# Nanobody designs against an archaeal nascent polypeptide-associated complex protein

The target is the nascent polypeptide-associated complex protein from Euryarchaeota.

Target sequence: MAKKPAGMRGINPKAMNQMMKQMGIDSSEIENVEQVIIRTADTEIIFDDASVTKVAAPGMLTYQVVGNPREVPRETPIPEEDIALVAEQTGKSQDEARAALKETGGDLAEAIMKLSE

Starting nanobody, numbered sequentially rather than by an antibody scheme: QVQLVESGGGLVQAGGSLRLSCGASGTIFLLVVMGWYRQASGKQRELVASIIYGGITNYADSVKGRFTISRDNAKNTVYLQMNSLKPEDTAVYYCKAIENVLGEFYDYWGQGTQVTVSS

Co-folded model of the target and the binder:
């Protein structure tokens, strides 16, 4: 039978903080965070409103992130050489080549054909 | 909130070994410190061993060389390997954890598990 005593805290907040600091454990807020991005292979988790707390100790560095994230698909990077090739072959701008490659899922031949119509 | 549940206590002969486990459950941010305390009948509760998230340990002098604390951070579980047990080790063993939630520290206690070492 597990029971936690209600209202029976061991140490007041100031004493707890001092004890943690003596153990080399420190936590602090990272101020003025504008954005947190967690990028995985196929998604990005984006916080535009995060509160971030850094907790550091010997052998440990962690960040606590709290906010309202949104998840978006991660776009596959298009190789710059492919963009340059499409632009060169078609006489179009880098931006036009990039857009055509995006529309064709990275297919060079299709992107060149699209822009040569 | 964090709930702590101990296991692995029992009766053992002097010179024997026991392994205690304590699992944390609930809504958990970061358990920066986990540890074991013990209280023998009629005595004050005393620290036995502690371990921080990064692995740094601390032991009471009376158990150094005999007890080993470890933790599995992925499972939020702390262990106490107790070797070469003596009758003086007889006590209720309590798990303790200190959590950091967004810069604030909170402590939690388990209900305890009895360890009895017979002569």
């Amino acid at each position: 039978m597990a029971k936690k005593p209600a209202g029976m805290r061991g140490i007041n907040p100031k004493a707890m903080n001092q004890m943690m600091k003596q153990m080399g454990i420190d936590s602090s807020e990272i101020e003025n965070v504008e954005q947190v991005i967690i990028r995985t292979a196929d998604t990005e988790i984006i916080f535009d409103d995060a509160s971030v707390t850094k907790v550091a100790a010997p052998g440990m560095l962690t960040y606590q992130v709290v906010g309202n994230p949104r998840e978006v698909p991660r776009e596959t990077p298009i190789p710059e050489e492919d963009i340059a090739l499409v632009a060169e072959q078609t006489g179009k701008s880098q931006d036009e080549a990039r857009a055509a490659l995006k529309e064709t899922g990275g297919d060079l031949a299709e992107a060149i054909m699209k822009l040569s119509e | 909130q964090v709930q702590l549940v101990e296991s692995g206590g029992g009766l053992v002969q002097a010179g024997g070994s026991l392994r205690l486990s304590c699992g944390a459950s609930g809504t958990i941010f970061l358990l920066v410190v986990m540890g074991w305390y013990r209280q023998a009948s009629g005595k004050q509760r005393e620290l036995v061993a502690s371990i921080i998230y990064g692995g740094i340990t601390n032991y009471a002098d009376s158990v150094k060389g005999r007890f080993t604390i470890s933790r599995d951070n992925a499972k939020n579980t702390v262990y106490l390997q107790m070797n070469s047990l003596k009758p003086e080790d007889t006590a209720v063993y309590y798990c303790k954890a200190i959590e950091n939630v967004l810069g604030e520290f909170y402590d939690y206690w388990g209900q305890g598990t009895q360890v009895t070492v017979s002569s």

All structures and binding changes here are computed predictions, not measurements.

## 1. G103→M

The predicted effect of G103→M on binding is strongly negative. In the starting design, this CDR3 glycine only grazes target S27, T53 and Q64. With methionine, the model cannot place the binder with confidence, so there are no new contacts to inspect. The site may lack room for a side chain, or the loop may need glycine's backbone freedom. The starting design remains the incumbent, the best so far.

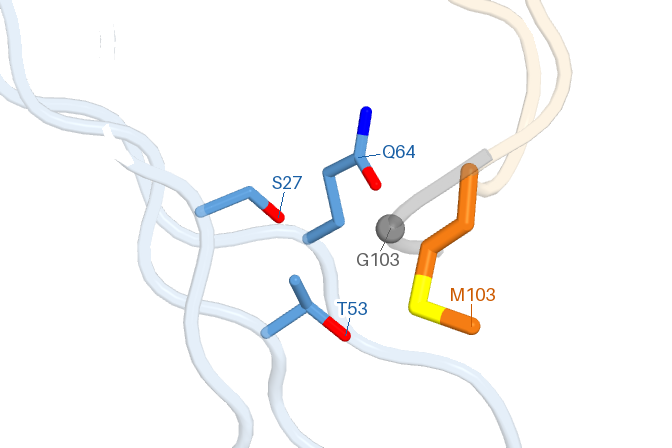
G103→M beside target S27, T53 and Q64, with the old side chain in gray, the new one in orange and target residues in blue. Here and below, any dashes link polar atoms that lie close in one sampled model; the text counts only contacts that most of the models share.

## 2. I98→F/F105→Y

Once I98→F/F105→Y is introduced, the modelled interaction with the target strengthens. In CDR3, I98 packs against the target's helical M16 and M20, and F98 extends that contact to M19. Binder Y105 keeps phenylalanine's contacts with M16 and M20 but trades target I25 for N17, while binder N100 gains packing on target V55.

Flexible methionine side chains fit well against aromatic rings, which may explain the gain, though this design cannot divide the credit. Both substitutions carry forward in the new incumbent.

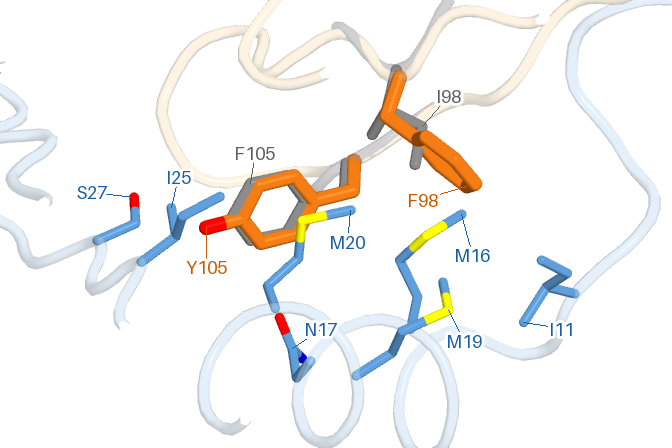
I98→F/F105→Y with target M16, N17, M19, M20 and I25.

## 3. V32→A/Y105→F

The prediction for V32→A/Y105→F places it far below the incumbent. No reliable pose emerges. In the incumbent, V32 in CDR1 lightly brushes target M20, I25, V55 and M60, while Y105 lies against M16, N17 and M20. The starting design accommodates F105, so suspicion falls on the loss of valine, which may support the loop. Neither substitution is isolated here, and neither is kept.

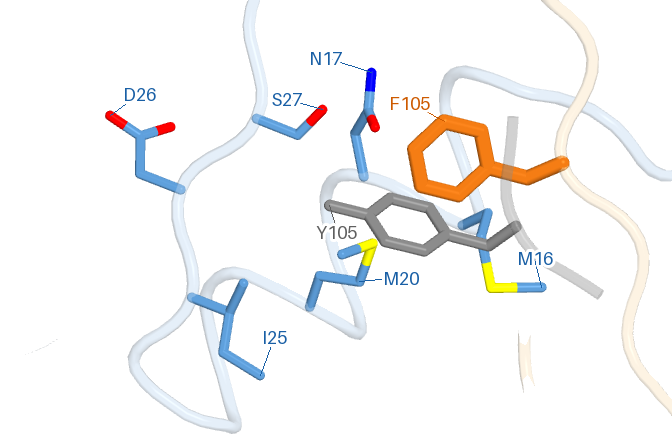
The Y105→F substitution with target M16, N17, M20 and I25.

## 4. F98→N

Predicted affinity after F98→N stands below that of the incumbent. The CDR3 ring covers target M16, M19 and M20, whereas asparagine reaches only M20. Binder I52 also loses its packing on target I25, and binder D107 its packing on M16. A small polar amide appears to be a poor match for this methionine surface, which both isoleucine and phenylalanine cover more fully. F98 stays.

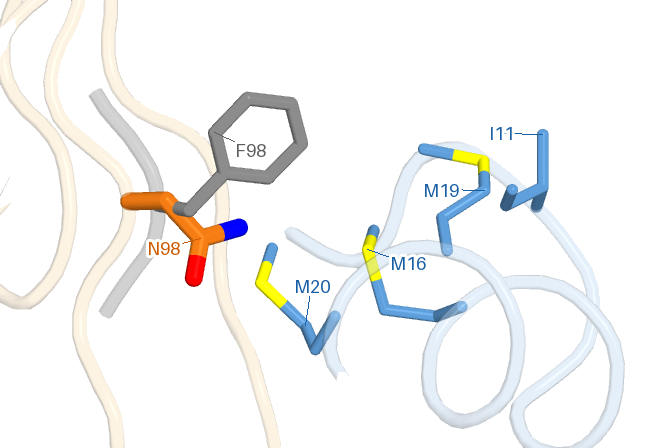
F98→N with target M16, M19 and M20.

## 5. I52→L

In the presence of I52→L, modelled binding appears essentially unaffected. Isoleucine at this CDR2 position packs against target I25, while leucine makes only glancing contact with M23, I25 and P58. The looser fit has no clear cost, perhaps because size and hydrophobicity are preserved. The incumbent keeps I52.

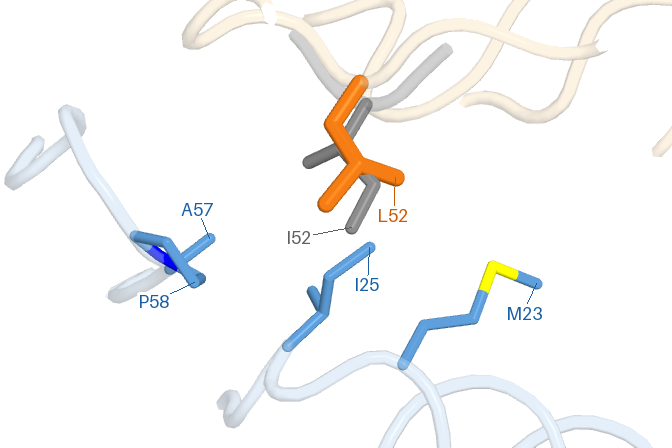
I52→L with target M23, I25 and P58.

## 6. Y106→D/Y108→R

With Y106→D/Y108→R, predicted binding deteriorates relative to the incumbent. At CDR3 position 106, tyrosine and aspartate alike only skim target M16. Y108 rests on target G7, but arginine finds no stable partner. Binder I52 loses target I25, although binder I56 and Y105 gain packing on P58 and S27, respectively. Exchanging two rings for charges with no evident partners may account for the decline. Both tyrosines stay.

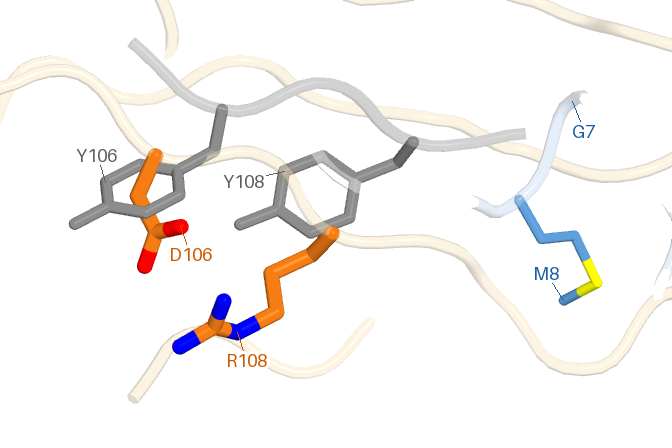
Y106→D/Y108→R near target G7 and M8.

## 7. N100→T/Y105→F

The computed effect of N100→T/Y105→F on binding is negative. The side chain of N100 in CDR3 hydrogen-bonds to the target's strand residues S27 and Q64. Threonine loses those bonds, keeping the backbone bond to Q64 and the packing on V55. Binder F105 holds M16 and M20 and exchanges N17 for I25 and S27.

Elsewhere, binder L30 releases target V55 and M60, I52 shifts from I25 to P58, and I56 also meets P58. The missing hydrogen bonds are a plausible cause, but the accompanying substitution prevents a firm assignment. The incumbent stands.

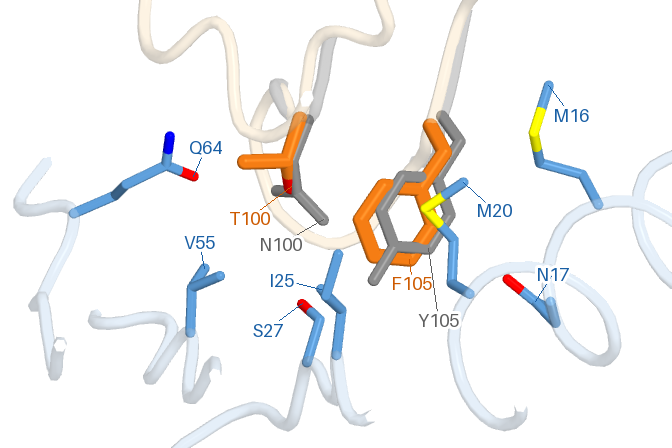
N100→T/Y105→F with target M16, N17, M20, S27, V55 and Q64.

## 8. V33→A

Once V33→A is introduced, the predicted interaction weakens. Valine in CDR1 packs against the target's helical M20 and M23, whereas alanine scarcely reaches M23. Binder L30, I52 and Y105 also lose their respective contacts with target M60, I25 and N17. Valine seems to fill a hydrophobic space that a lone methyl group leaves open, and it is retained.

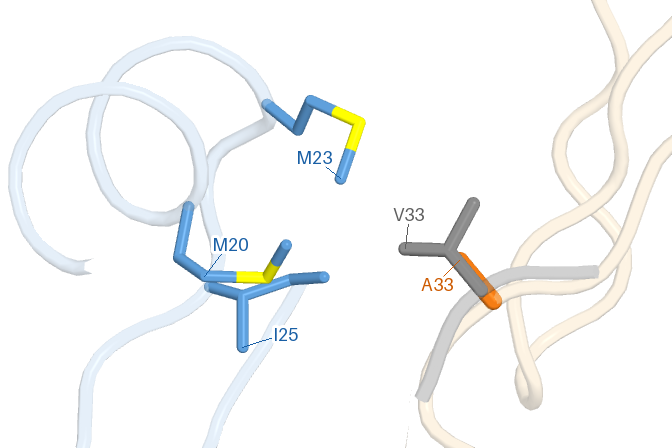
V33→A with target M20, M23 and I25.

## 9. V33→W/F98→E

The model places V33→W/F98→E far below the incumbent. It yields no trustworthy arrangement of the complex. Both original residues face the target's helical methionines, V33 meeting M20 and M23, and F98 meeting M16, M19 and M20. Tryptophan may overfill the valine's space, and glutamate would put a charge against a nonpolar surface. Either could be responsible, and both are dropped.

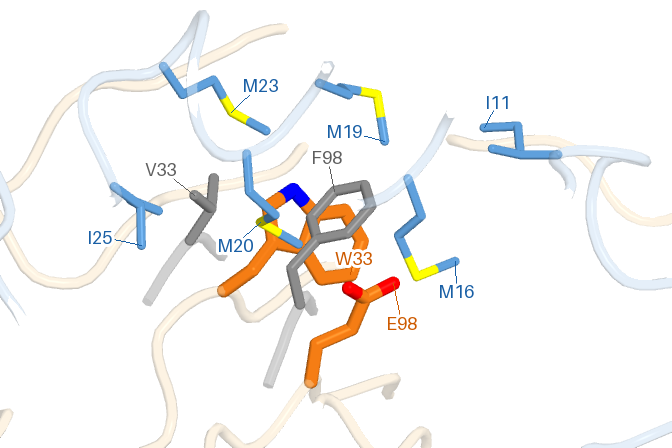
V33→W/F98→E with target M16, M19, M20 and M23.

## 10. L30→F/G54→H

Expected affinity after L30→F/G54→H stands far below that of the incumbent. L30 in CDR1 lies across the target's strand residues V55, M60 and T62, while phenylalanine meets V55 and Q64. In CDR2, G54 only grazes target P58, G59 and M60, whereas histidine packs on A57, P58 and M60 and hydrogen-bonds to the P58 backbone.

Binder I56 gains P58, but N100 loses V55 and Y105 loses N17. The contacts alone do not explain so large a fall; the added bulk may disturb how the loops sit. Neither substitution is kept.

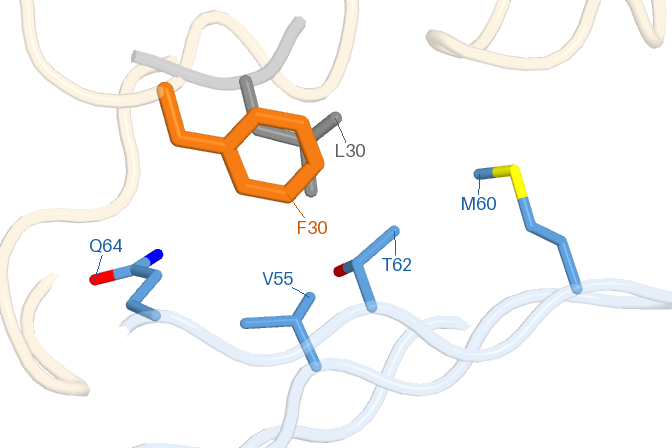
The L30→F substitution with target V55, M60, T62 and Q64.

## 11. Y105→H/Y106→N

In the presence of Y105→H/Y106→N, predicted binding appears greatly diminished. The model settles on no dependable pose. Of these CDR3 tyrosines, Y105 packs against target M16, N17 and M20, while Y106 is only in light contact with M16. Histidine may cover the methionines less well than tyrosine or phenylalanine, and Y106 may help shape the loop. The two effects cannot be separated, and the incumbent is unchanged.

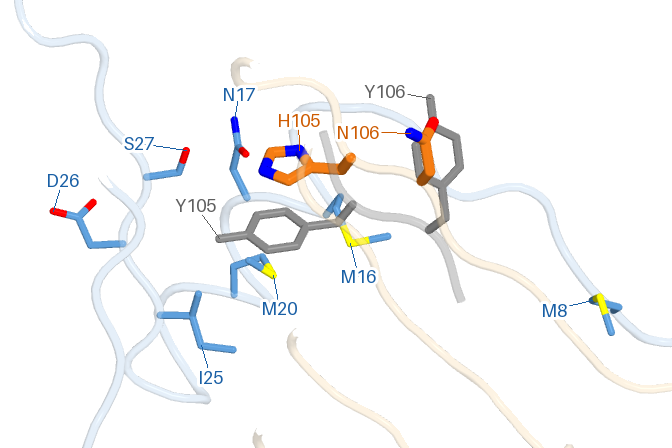
Y105→H/Y106→N with target M8, M16, N17 and M20.

## 12. Y53→R

With Y53→R, computed binding remains about level with the incumbent. Both side chains pack against target M60 from CDR2, arginine presumably through its aliphatic stem. Binder L30 loses M60, and Y105 gains target S27. The position evidently does not require a ring, but with no clear gain, Y53 stays for now.

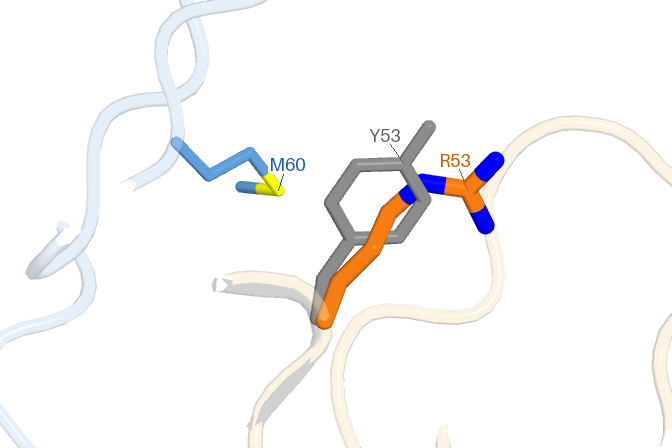
Y53→R beside target M60.

## 13. Y53→I

The predicted effect of Y53→I on binding is positive. Isoleucine preserves the packing on target M60. The differences lie nearby: binder I52 gains target M23 and I56 gains P58, while L30 gives up M60. Since tyrosine, arginine and isoleucine all reach M60, the advantage may come from a compact, branched side chain letting CDR2 settle closer. This design becomes the incumbent.

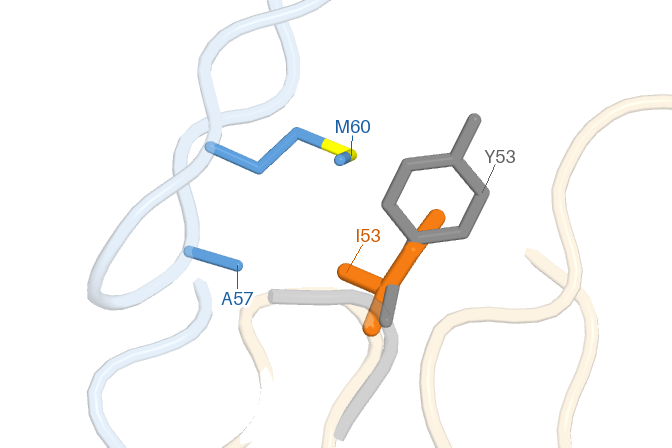
Y53→I with target A57 and M60.

## 14. N100→F

Once N100→F is introduced, the modelled interaction weakens sharply. Phenylalanine packs against target S27, T53, V55 and Q64 and keeps the backbone bond to Q64, but it cannot make asparagine's side-chain hydrogen bonds to S27 and Q64. Binder L102 also loses packing on Q64, and Y105 on N17. As the threonine design hints, this polar site seems to need the amide, and broader packing does not compensate. N100 stays.

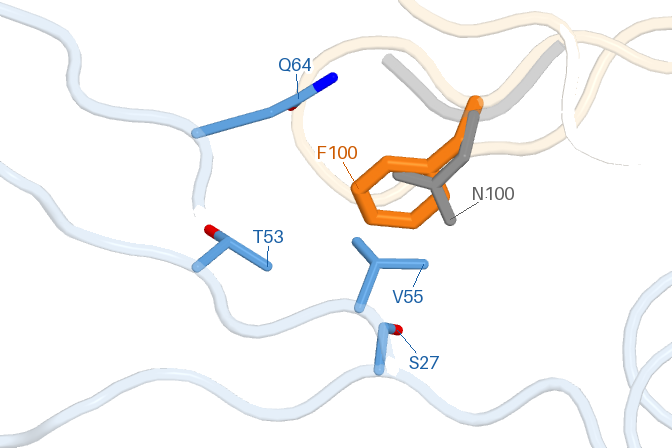
N100→F with target S27, T53, V55 and Q64.

## 15. F29→W/I56→T

The prediction for F29→W/I56→T places it above the incumbent. F29 in CDR1 hardly reaches target Q64, whereas the larger tryptophan packs against both Q64 and V66. In CDR2, threonine retains only a light touch on target P58, where isoleucine packs. Binder L102 loses its packing on Q64.

Tryptophan's reach across the strand is the likelier source of the gain, although neither substitution is tested alone. Both carry forward in the new incumbent.

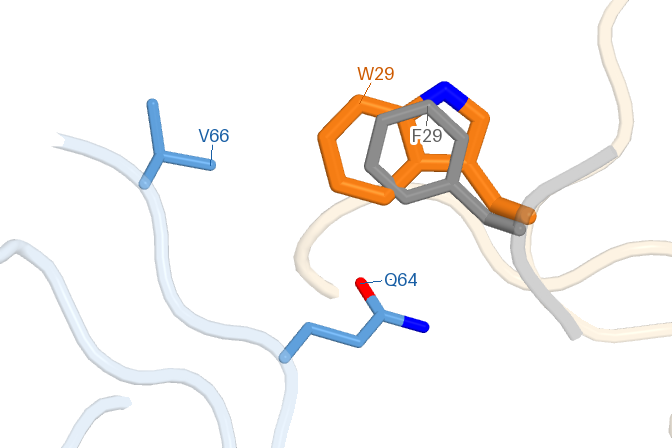
The F29→W substitution with target Q64 and V66.

## 16. N100→L

Predicted affinity after N100→L stands far below that of the incumbent. Leucine packs on target S27 and V55 and preserves the backbone bond to Q64, but the side-chain hydrogen bonds disappear, and binder L30 loses target T62. Because leucine is close to asparagine in size, this result points to polarity more than bulk. The threonine and phenylalanine designs lose the same bonds, which supports that reading. N100 is retained.

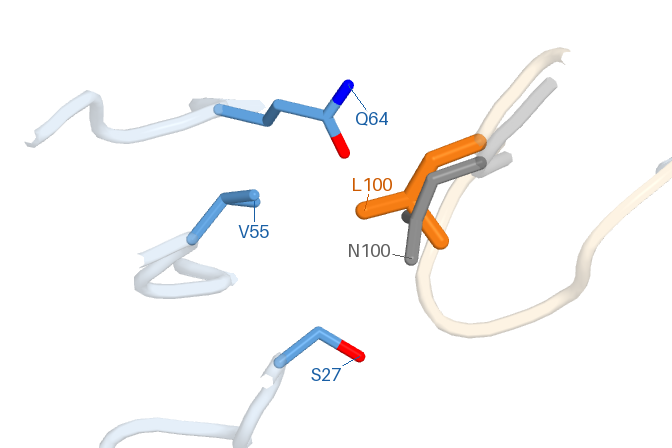
N100→L with target S27, V55 and Q64.

## 17. G54→D/Y106→T

In the presence of G54→D/Y106→T, computed binding appears much diminished. Aspartate in CDR2 packs against target P58, where glycine only skirts P58, G59 and M60. At CDR3 position 106, faint contacts move from target G7 and M16 to P5 and M8, and binder Y105 loses I25. These modest shifts do not explain the size of the drop. Both original residues may matter for loop shape, and the incumbent keeps them.

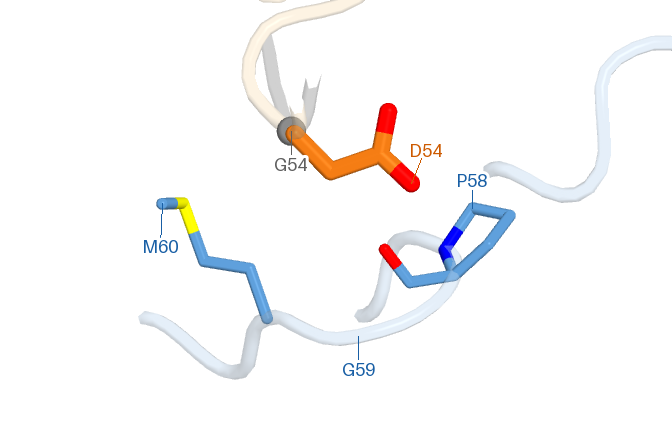
The G54→D substitution with target P58, G59 and M60.

## What the predictions favor for this target

Design 15 is the best overall, carrying F29→W/Y53→I/I56→T/I98→F/F105→Y. It has a confidently modelled interface and is predicted to bind far better than the starting nanobody.

Final sequence: QVQLVESGGGLVQAGGSLRLSCGASGTIWLLVVMGWYRQASGKQRELVASIIIGGTTNYADSVKGRFTISRDNAKNTVYLQMNSLKPEDTAVYYCKAFENVLGEYYDYWGQGTQVTVSS

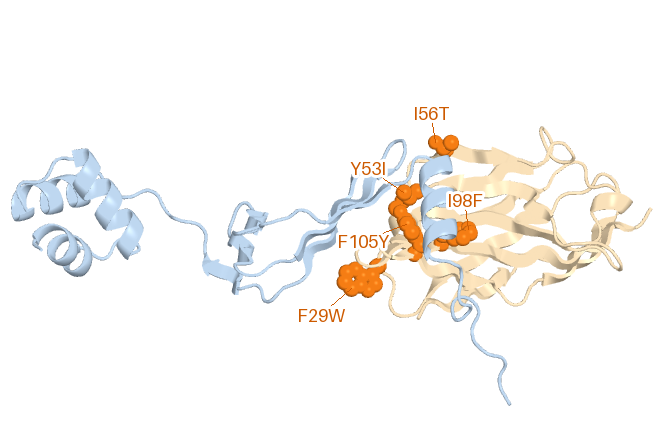
The final complex, with the target in pale blue, the binder in pale orange and side chains that differ from the start as orange spheres.

The predictions favor hydrophobic cover for the target's helical methionines. Binder F98 and Y105 supply aromatic rings over M16 and M20, with F98 also reaching M19. V33 and I52 supply aliphatic packing on M23, while V32, I52 and Y105 meet target I25.

On the target's strands, the clearest preference is for asparagine at binder position 100, hydrogen-bonded to S27 and Q64, alongside backbone bonds from N100 and L102 to Q64. Nonpolar packing surrounds this polar anchor: W29 on Q64 and V66, L30 on V55 and T62, and a compact I53 on M60.

The predictions argue against a hydrophobic replacement for N100, a small polar residue at 98, alanine at 33 and methionine in place of G103. Designs that alter binder V32, G54 or Y106 also fare poorly, though always alongside another substitution, so caution there is provisional. A lightly touching residue should not be assumed free to change, and added contact appears to be a poor trade when it costs the hydrogen bonds to target S27 and Q64.